The binder covered an arginine-rich surface, made mostly of loops, on an Ada DNA repair metal-binding domain-containing protein from Pseudomonadota. It was an antibody Fv, and its structures and changes in binding were all predicted by computation, with none measured.

Target sequence, possibly one domain of the protein: MPIEDPSCEDPARLWRAVQTRDRTQDGAFVYGVRTTGIYCRPSCPSRLALRQHVTFHSDWIAAEADGLRACLRCRPREGTQAKS

Starting design: VH: EVQLVESGAEVKKPGASVKVSCKASGYTSTDYYMHWVRQAPGQRLEWMGWINPEKGGTKYSQKFQDRVTITRDTSASTAYMELSSLRSEDTAIYYCAREYGDDEDEGYPSPYAYIEYWGQGTLVTVSS VL: QSALTQPASVSGSPGQSITISCTGTSSDIGFSDYVSWFQQHPGKAPKLMLYDVSKRASGVSSRFSGSKSGNTASLTISGLQAEDEADYYCSSHDKNYRFVFGGGTKLTVL

Co-folded model of the target and the binder:
Amino acid sequence: MPIEDPSCEDPARLWRAVQTRDRTQDGAFVYGVRTTGIYCRPSCPSRLALRQHVTFHSDWIAAEADGLRACLRCRPREGTQAKS
Amino acid sequence: EVQLVESGAEVKKPGASVKVSCKASGYTSTDYYMHWVRQAPGQRLEWMGWINPEKGGTKYSQKFQDRVTITRDTSASTAYMELSSLRSEDTAIYYCAREYGDDEDEGYPSPYAYIEYWGQGTLVTVSS
Amino acid sequence: QSALTQPASVSGSPGQSITISCTGTSSDIGFSDYVSWFQQHPGKAPKLMLYDVSKRASGVSSRFSGSKSGNTASLTISGLQAEDEADYYCSSHDKNYRFVFGGGTKLTVL
Repeated sequence: MPIEDPSCEDPARLWRAVQTRDRTQDGAFVYGVRTTGIYCRPSCPSRLALRQHVTFHSDWIAAEADGLRACLRCRPREGTQAKS
Repeated sequence: EVQLVESGAEVKKPGASVKVSCKASGYTSTDYYMHWVRQAPGQRLEWMGWINPEKGGTKYSQKFQDRVTITRDTSASTAYMELSSLRSEDTAIYYCAREYGDDEDEGYPSPYAYIEYWGQGTLVTVSS
Repeated sequence: QSALTQPASVSGSPGQSITISCTGTSSDIGFSDYVSWFQQHPGKAPKLMLYDVSKRASGVSSRFSGSKSGNTASLTISGLQAEDEADYYCSSHDKNYRFVFGGGTKLTVL
């Protein structure tokens, strides 16, 4: 069984967490935005990207392995702690 | 107001290194990626790399990755670009440039990242 | 050779429209909708005109518009004015999220 699965198990559930900026999902996954090359925590306060540009990753290490870089607004490398 | 002030012009010999500084003011430097872009006389813009000013991680263009080092001093709000093993074709203006995310709604800032604010440029001349 | 191909020069008369192309590959422009356009007057740093293919930066005239089809992005300047005479650069990122610029286009207003 892969330890780091780059495609999360239920994209619709993950997308709902992003749409609602669900802080309880911070640390459970990160999402990347193809058009910017940036990955974010689920609760990122940024304007929502188009779903078609979004990828899901099990953690920030997987996102960075795919060439994405951290959002400096939500700082997803800091786990569940939001920077307010 | 956002300002990026670069160090003064430099004259170097082939084989030397140069380190250009870029002091940021008017914003919190750890909140925005910093890029370095160069332009040889009459030539196109060439992207050299970026730095995450909070964590120090970098990404470099393949062309420069063996010779460029981008660093920062967070307490001085200053980024640095060092280019080693200089050649005459490295004669160029070197710009630092900050990313910006357009924000039409204060509660929902844009996730977009694009180069917006540029330093004045630093001319580096490499000649024997 | 740049990663993104632009015509070396274009020209137009005041009041006309012109279009500058920026052609990449499926690994940059065809991969990503992240396309920016910069205007550069002699002796000055570049100025951001458009981002995200077609969005205008703050204070940029609606005479500037952008589009993308397949591997080619386009900047259109309508109602040409003398101050539009400058060099224009496109940029994007590739599949490894490295940024790339086009070779630049000199616009002459005759």

The prefixes H: and L: mark the binder's heavy and light chains, and target residues carry no prefix. Numbering runs sequentially along each chain rather than by an antibody scheme.

In the starting model, the heavy chain met the target around Ser46 and Arg47 and between Arg69 and Arg75, while the light chain lay against Arg34, Thr35, Gly37, Gly67 and Leu68. Each step was made on the running best and compared with it, and mutations were carried forward only when the prediction improved.

## Step 1: H:Trp50 and H:Tyr108

With aspartate in place of both H:Trp50 and H:Tyr108, the design was predicted to bind far worse. The tryptophan, in CDR-H2, had rested against Arg69, while the tyrosine, in CDR-H3, only grazed Pro45 and Arg47. The variant could not be placed reliably on the target. Losing an aromatic face beside the arginine was a plausible cause, although the mutations were not separated.

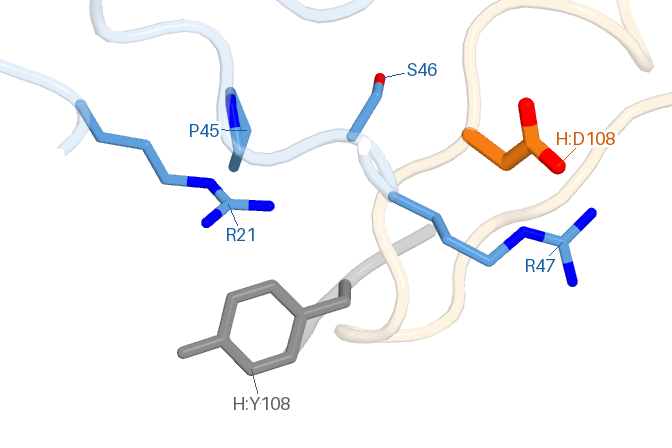
Aspartate (orange) in place of H:Tyr108 (gray), overlaid on the earlier pose, with target residues Pro45, Ser46 and Arg47 in blue. Throughout, dashed lines are the polar contacts of just the one model drawn; only those that persist from model to model count as bonds in the text.

## Step 2: H:Tyr108 and L:Ser32

Aspartate in place of H:Tyr108, now with glycine in place of L:Ser32, came out far behind in the prediction. The serine, in CDR-L1, had only brushed Thr35, yet no dependable binding arrangement emerged. The faint contacts of the original residues did not explain so large a loss.

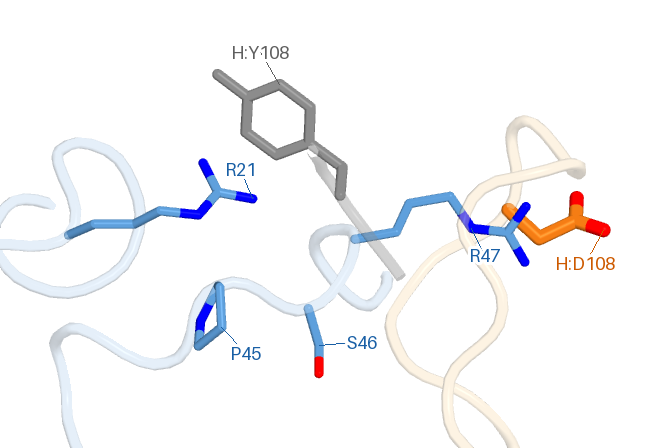
Aspartate in place of H:Tyr108, overlaid on the earlier pose near Pro45, Ser46 and Arg47.

## Step 3: H:Ala113 and L:Tyr97

A variant with glycine in place of H:Ala113 and aspartate in place of L:Tyr97 was predicted to bind worse, and its position was uncertain. The alanine had lightly touched Thr36 and Arg69, whereas the tyrosine, in CDR-L3, had covered Gly37, Gly67 and Leu68. A short, charged side chain may have suited that uncharged patch poorly.

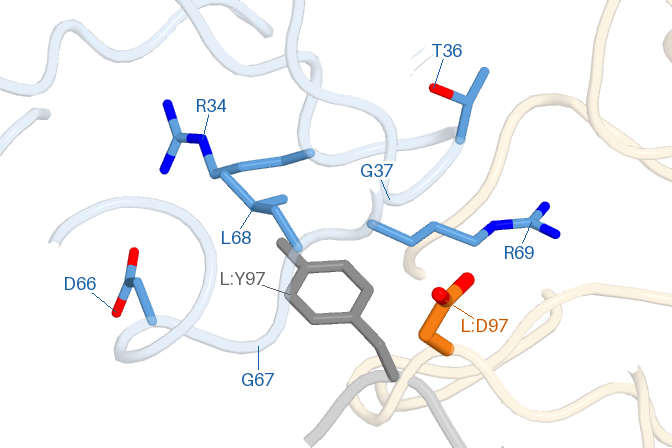
Aspartate in place of L:Tyr97, near Gly37, Gly67 and Leu68.

## Step 4: H:Ala113 and L:Asn96

Glycine in place of both H:Ala113 and L:Asn96 came out about level in the prediction and was not kept. H:Gly113 still grazed Arg69, and neither residue at L:96 had a lasting target contact. This tolerance pointed to L:Asp97 as the likelier source of the loss in step 3.

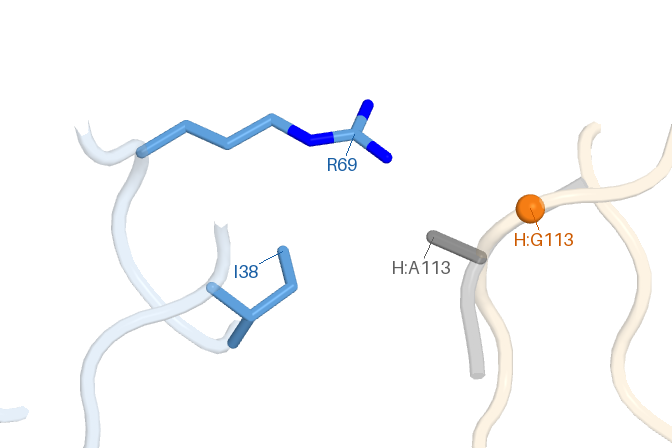
Glycine in place of H:Ala113, near Ile38 and Arg69.

## Step 5: H:Glu54 and H:Gly107

Lysine in place of H:Glu54 and alanine in place of H:Gly107 left the design far behind in the prediction, without a trustworthy pose. The glutamate, in CDR-H2, had formed a salt bridge with Arg75 despite lying near Glu78; the glycine had no steady contact. Reversing the charge probably turned attraction to Arg75 into repulsion, though alanine might also have constrained CDR-H3.

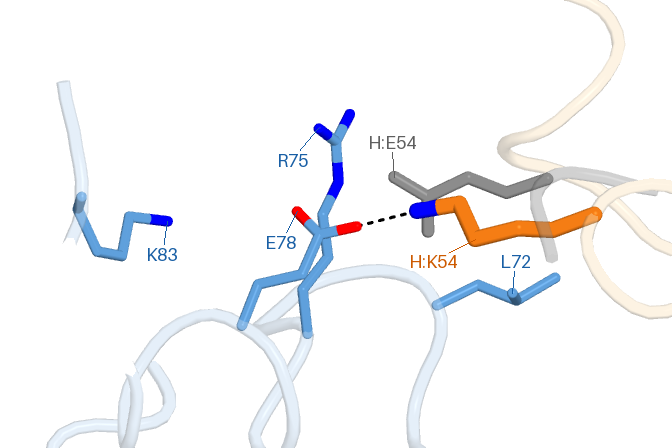
Lysine in place of H:Glu54, near Leu72, Arg75 and Glu78.

## Step 6: H:Glu99

With alanine in place of H:Glu99 as its only mutation, the design was predicted to bind far worse. This glutamate, at the base of CDR-H3, had made a salt bridge with Arg69. A methyl group could offer no such pairing, and the lack of a well-defined complex suggested that the bridge had anchored the binder.

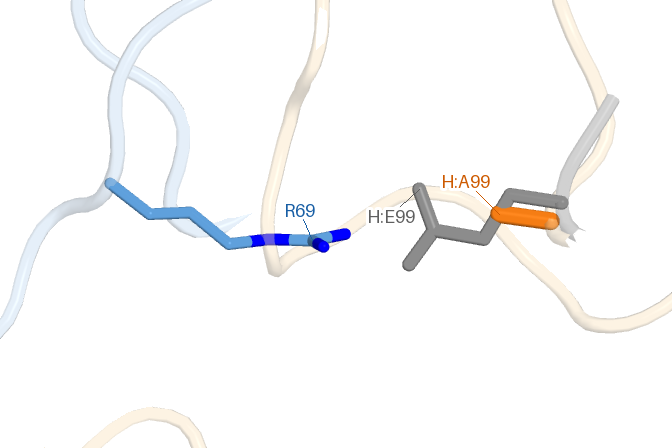
Alanine in place of H:Glu99, overlaid on the earlier pose beside Arg69.

## Step 7: H:Tyr33

Methionine in place of H:Tyr33 came out far behind in the prediction. The tyrosine, in CDR-H1, had pressed against Arg69 and Leu72 and hydrogen-bonded to the Ala70 backbone. Methionine, though hydrophobic, supplied neither a flat ring nor a hydroxyl, which may explain why the variant found no convincing fit.

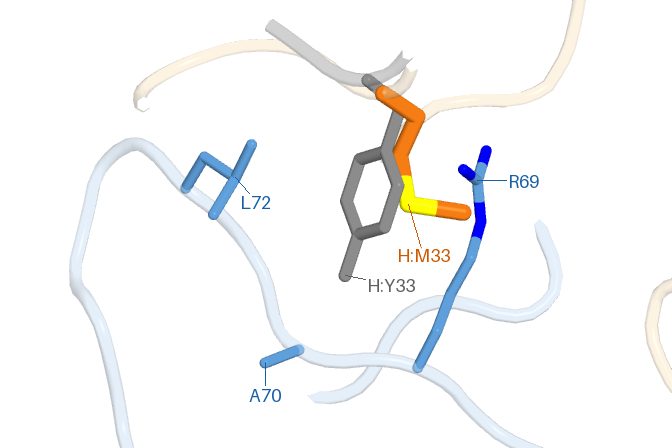
Methionine in place of H:Tyr33, overlaid on the earlier pose near Arg69, Ala70 and Leu72.

## Step 8: H:Glu54 and L:Tyr97

The design with glutamine in place of H:Glu54 and phenylalanine in place of L:Tyr97 was predicted to bind far worse, and its placement was unreliable. Both mutations roughly preserved shape, but one removed the charge facing Arg75 and the other the hydroxyl of the ring beside Gly37, Gly67 and Leu68. Step 5 made the lost charge a reasonable suspect, without clearing the phenylalanine.

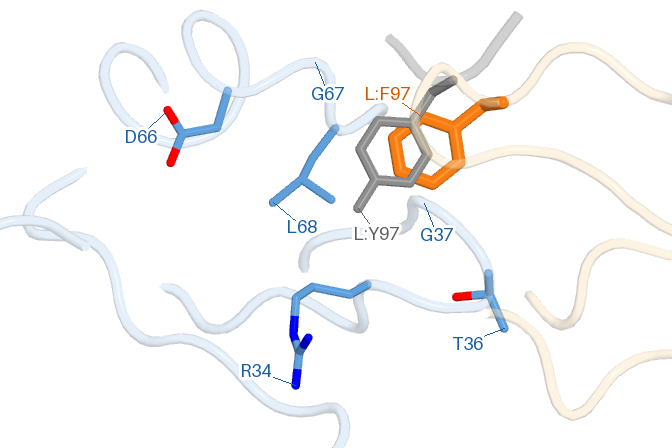
Phenylalanine in place of L:Tyr97, near Gly37, Gly67 and Leu68.

## Step 9: H:Ser110 and L:Tyr97

Tyrosine in place of H:Ser110, with histidine in place of L:Tyr97, came out ahead in the prediction and became the running best. Where the serine had skimmed Ser46, Arg47 and Arg73, the new ring lay against Arg47. The histidine kept Gly37 but traded Gly67 and Leu68 for Arg34, and H:Tyr112 gained a backbone hydrogen bond to Arg69. Aromatic packing against arginine could have helped at either mutated site.

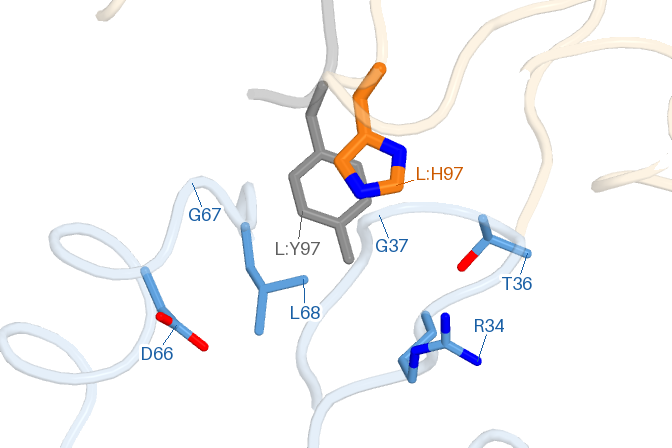
Histidine in place of L:Tyr97, near Arg34, Gly37, Gly67 and Leu68.

## Step 10: L:His97

With aspartate in place of L:His97, the design was predicted to bind far worse. The histidine's packing against Arg34 and Gly37 gave way to an ill-defined complex. A nearby arginine was apparently not enough to favor an acid here; as in step 3, the site seemed to prefer a ring.

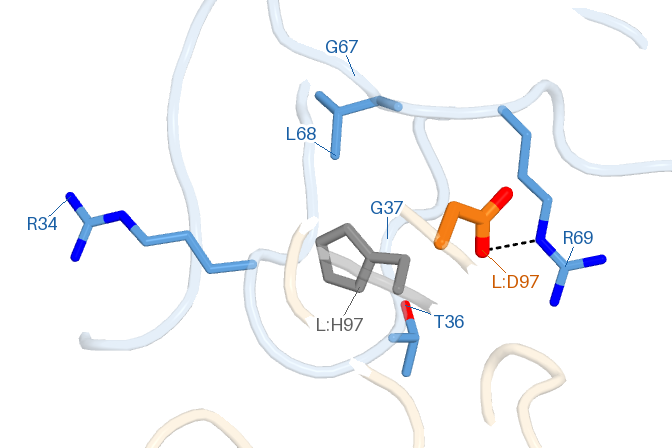
Aspartate in place of L:His97, near Arg34, Thr36 and Gly37.

## Step 11: H:Glu54

Tryptophan in place of H:Glu54 came out behind in the prediction. The indole spread across Leu72, Arg75, Arg77 and Glu78, and H:Thr30 gained a hydrogen bond to Arg75. However, the salt bridge to Arg75 disappeared, as did that between H:Lys55 and Glu78 and the backbone bond from H:Tyr112 to Arg69. Broader packing seemingly could not replace charge pairing, consistent with steps 5 and 8.

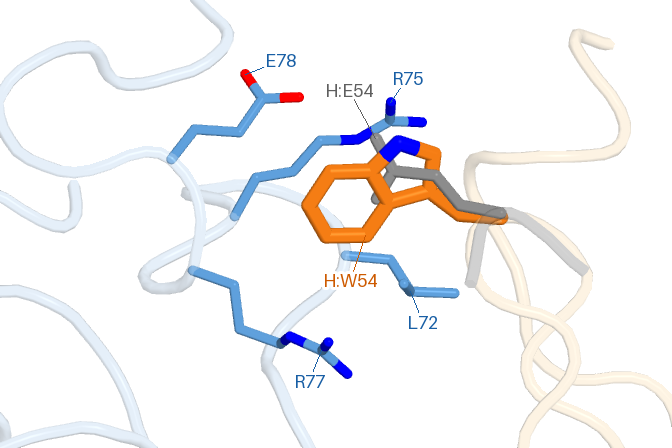
Tryptophan in place of H:Glu54, near Leu72, Arg75, Arg77 and Glu78.

## Step 12: L:Ser32 and L:Tyr34

A variant with isoleucine in place of L:Ser32 and asparagine in place of L:Tyr34 was predicted to bind worse. Isoleucine met Thr35 more fully than serine had, but asparagine scarcely reached Thr35, whereas tyrosine had covered it and Thr36. L:Phe31 also lost its packing against Thr35, and H:Tyr112 its backbone bond to Arg69. New hydrogen bonds from H:Pro109 and H:Tyr110 to Arg47, and from the H:Pro111 backbone to Thr36, apparently did not compensate.

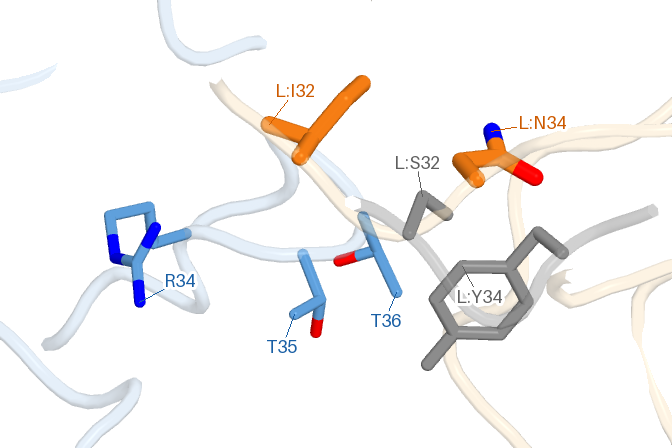
Asparagine in place of L:Tyr34 and isoleucine in place of L:Ser32, near Arg34, Thr35 and Thr36.

## Step 13: H:Asp102 and L:His93

With tryptophan in place of H:Asp102 and leucine in place of L:His93, the design was predicted to bind better and became the running best. The aspartate, in CDR-H3, had no stable target contact, whereas tryptophan lay against Arg73. Leucine, in CDR-L3, kept the histidine's packing against Thr36 but gave up its hydrogen bond to the Thr35 backbone, and the H:Tyr112 backbone bond to Arg69 was lost too. Improved packing at either site may have outweighed those losses.

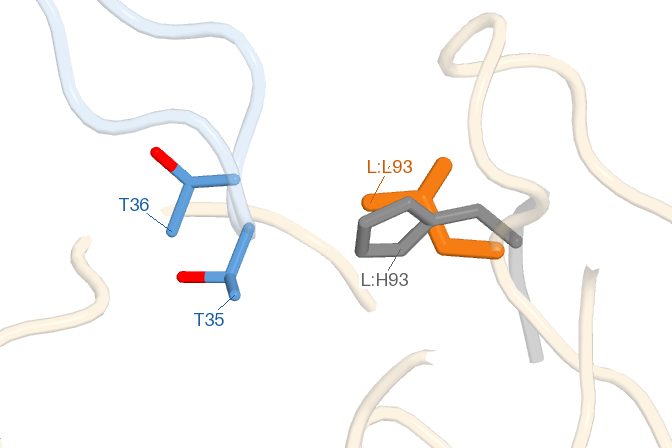
Leucine in place of L:His93, near Thr35 and Thr36.

## Step 14: H:Thr30 and L:His97

Tyrosine in place of both H:Thr30 and L:His97 came out far behind in the prediction, with no reliable geometry. The threonine, in CDR-H1, had bonded to Arg75 through its backbone, while the histidine had by now a hydrogen bond to the Arg34 backbone alongside its Gly37 contact. Either larger ring might have disturbed these, although the starting design had accommodated L:Tyr97.

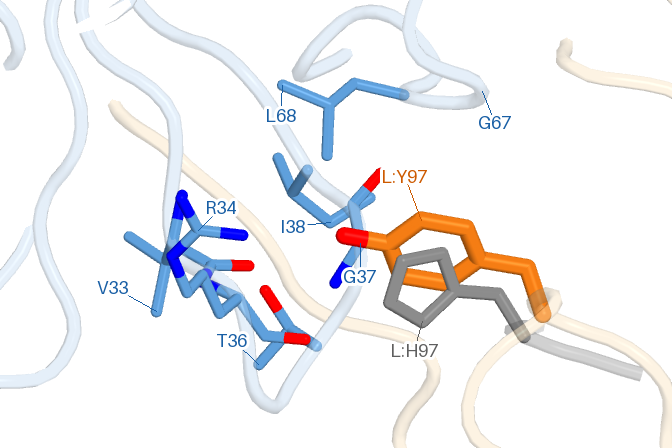
Tyrosine in place of L:His97, overlaid on the earlier pose near Arg34, Thr36 and Gly37.

## Step 15: H:Thr30 and H:Trp102

Glutamate in place of H:Thr30 and glutamine in place of H:Trp102 left predicted binding about the same, and neither was retained. The bond to Arg75 survived, as suited a backbone contact, while glutamine only brushed Arg73. Either the tryptophan's closer packing mattered little or the added negative charge offset its loss.

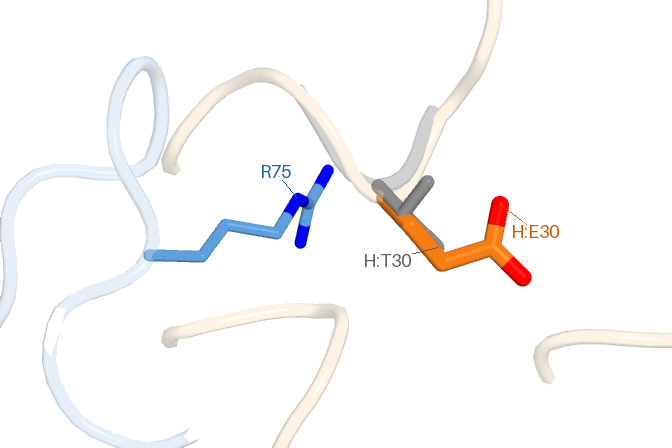
Glutamate in place of H:Thr30, beside Arg75.

## Step 16: H:Tyr112

Phenylalanine in place of H:Tyr112 came out roughly even in the prediction, so the tyrosine stayed. In the running best it had lain against Ile38, Cys71 and Leu72 and hydrogen-bonded to the Leu72 backbone, whereas phenylalanine merely grazed Ile38. The contacts did not explain why this cost so little.

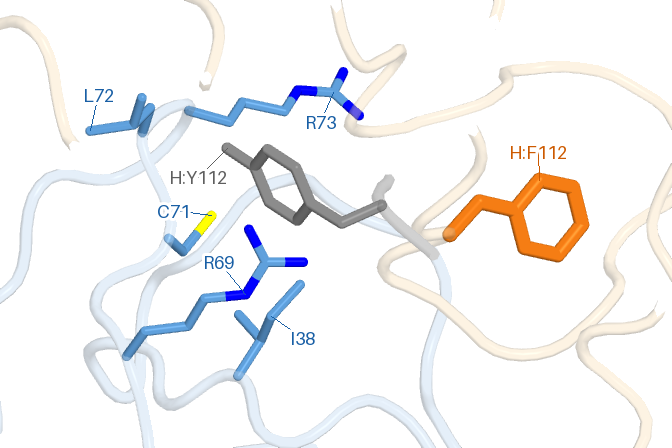
Phenylalanine in place of H:Tyr112, near Ile38, Cys71 and Leu72.

## Step 17: H:Lys55 and H:Glu99

The design with tryptophan in place of H:Lys55 and tyrosine in place of H:Glu99 was predicted to bind far worse and could not be positioned with confidence. The lysine, in CDR-H2, had leaned on Arg77, and the glutamate had paired with Arg69. Given step 6, losing that salt bridge was probably sufficient, leaving the tryptophan's effect unknown.

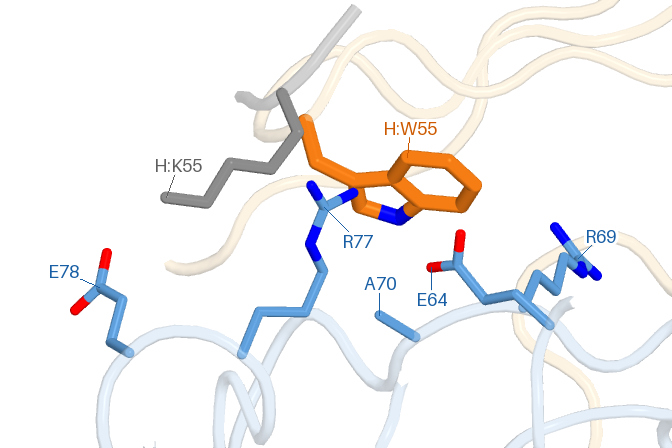
Tryptophan in place of H:Lys55, overlaid on the earlier pose near Arg69, Arg77 and Glu78.

## Step 18: L:Phe99

Tryptophan in place of L:Phe99 came out ahead in the prediction and was kept. The phenylalanine, in CDR-L3, had made no consistent target contact, but the larger indole just reached Arg69, and L:His97 gained packing against Thr36. With so light a direct contact, the benefit may have come partly from a better-seated loop.

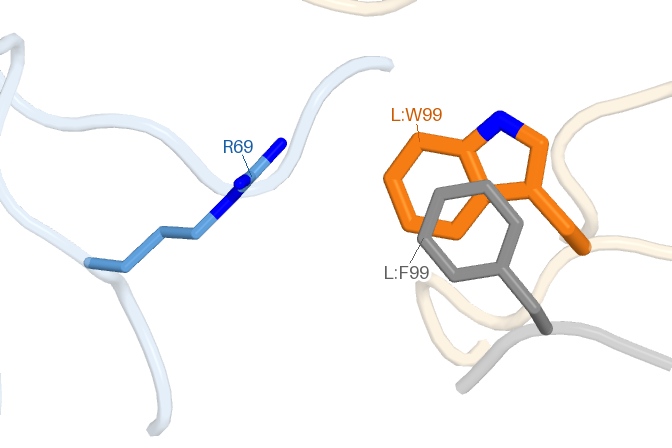
Tryptophan in place of L:Phe99, beside Arg69.

## The resulting design

The best design overall came from step 18 and was predicted to bind far better than the start, although its modelled interface was only moderately confident. It carried the new residues H:Trp102, H:Tyr110, L:Leu93, L:His97 and L:Trp99.

Its sequence was: VH: EVQLVESGAEVKKPGASVKVSCKASGYTSTDYYMHWVRQAPGQRLEWMGWINPEKGGTKYSQKFQDRVTITRDTSASTAYMELSSLRSEDTAIYYCAREYGWDEDEGYPYPYAYIEYWGQGTLVTVSS VL: QSALTQPASVSGSPGQSITISCTGTSSDIGFSDYVSWFQQHPGKAPKLMLYDVSKRASGVSSRFSGSKSGNTASLTISGLQAEDEADYYCSSLDKNHRWVFGGGTKLTVL

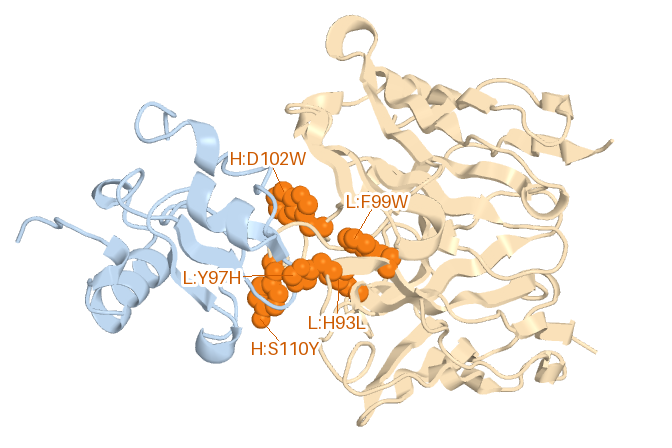
The whole final complex, with the target pale blue, the binder pale orange and the side chains that differ from the start as orange spheres.

The predictions favored acids placed to pair with particular arginines, most clearly H:Glu99 with Arg69 and H:Glu54 with Arg75. H:Asp31 and L:Asp52 also formed modelled salt bridges, to Arg75 and Arg47 respectively, but were never varied.

Around these charges, the predictions favored rings: H:Tyr33 against Arg69 and Leu72, L:His97 beside Arg34 and Gly37, and L:Trp99 near Arg69. Support for H:Trp50 on Arg69, H:Tyr110 on Arg47, and L:Tyr34 and the nonpolar L:Leu93 around Thr36 came only from paired mutations. H:Trp102 and the H:Tyr112 hydroxyl appeared more dispensable.

The changes to avoid were removing the charge of H:Glu54 or H:Glu99, giving up H:Tyr33, and putting aspartate at L:97 or, less certainly, at H:50 or H:108. Despite this surface's many arginines, the predictions favored well-placed acids surrounded by aromatic packing over acids introduced at the expense of rings.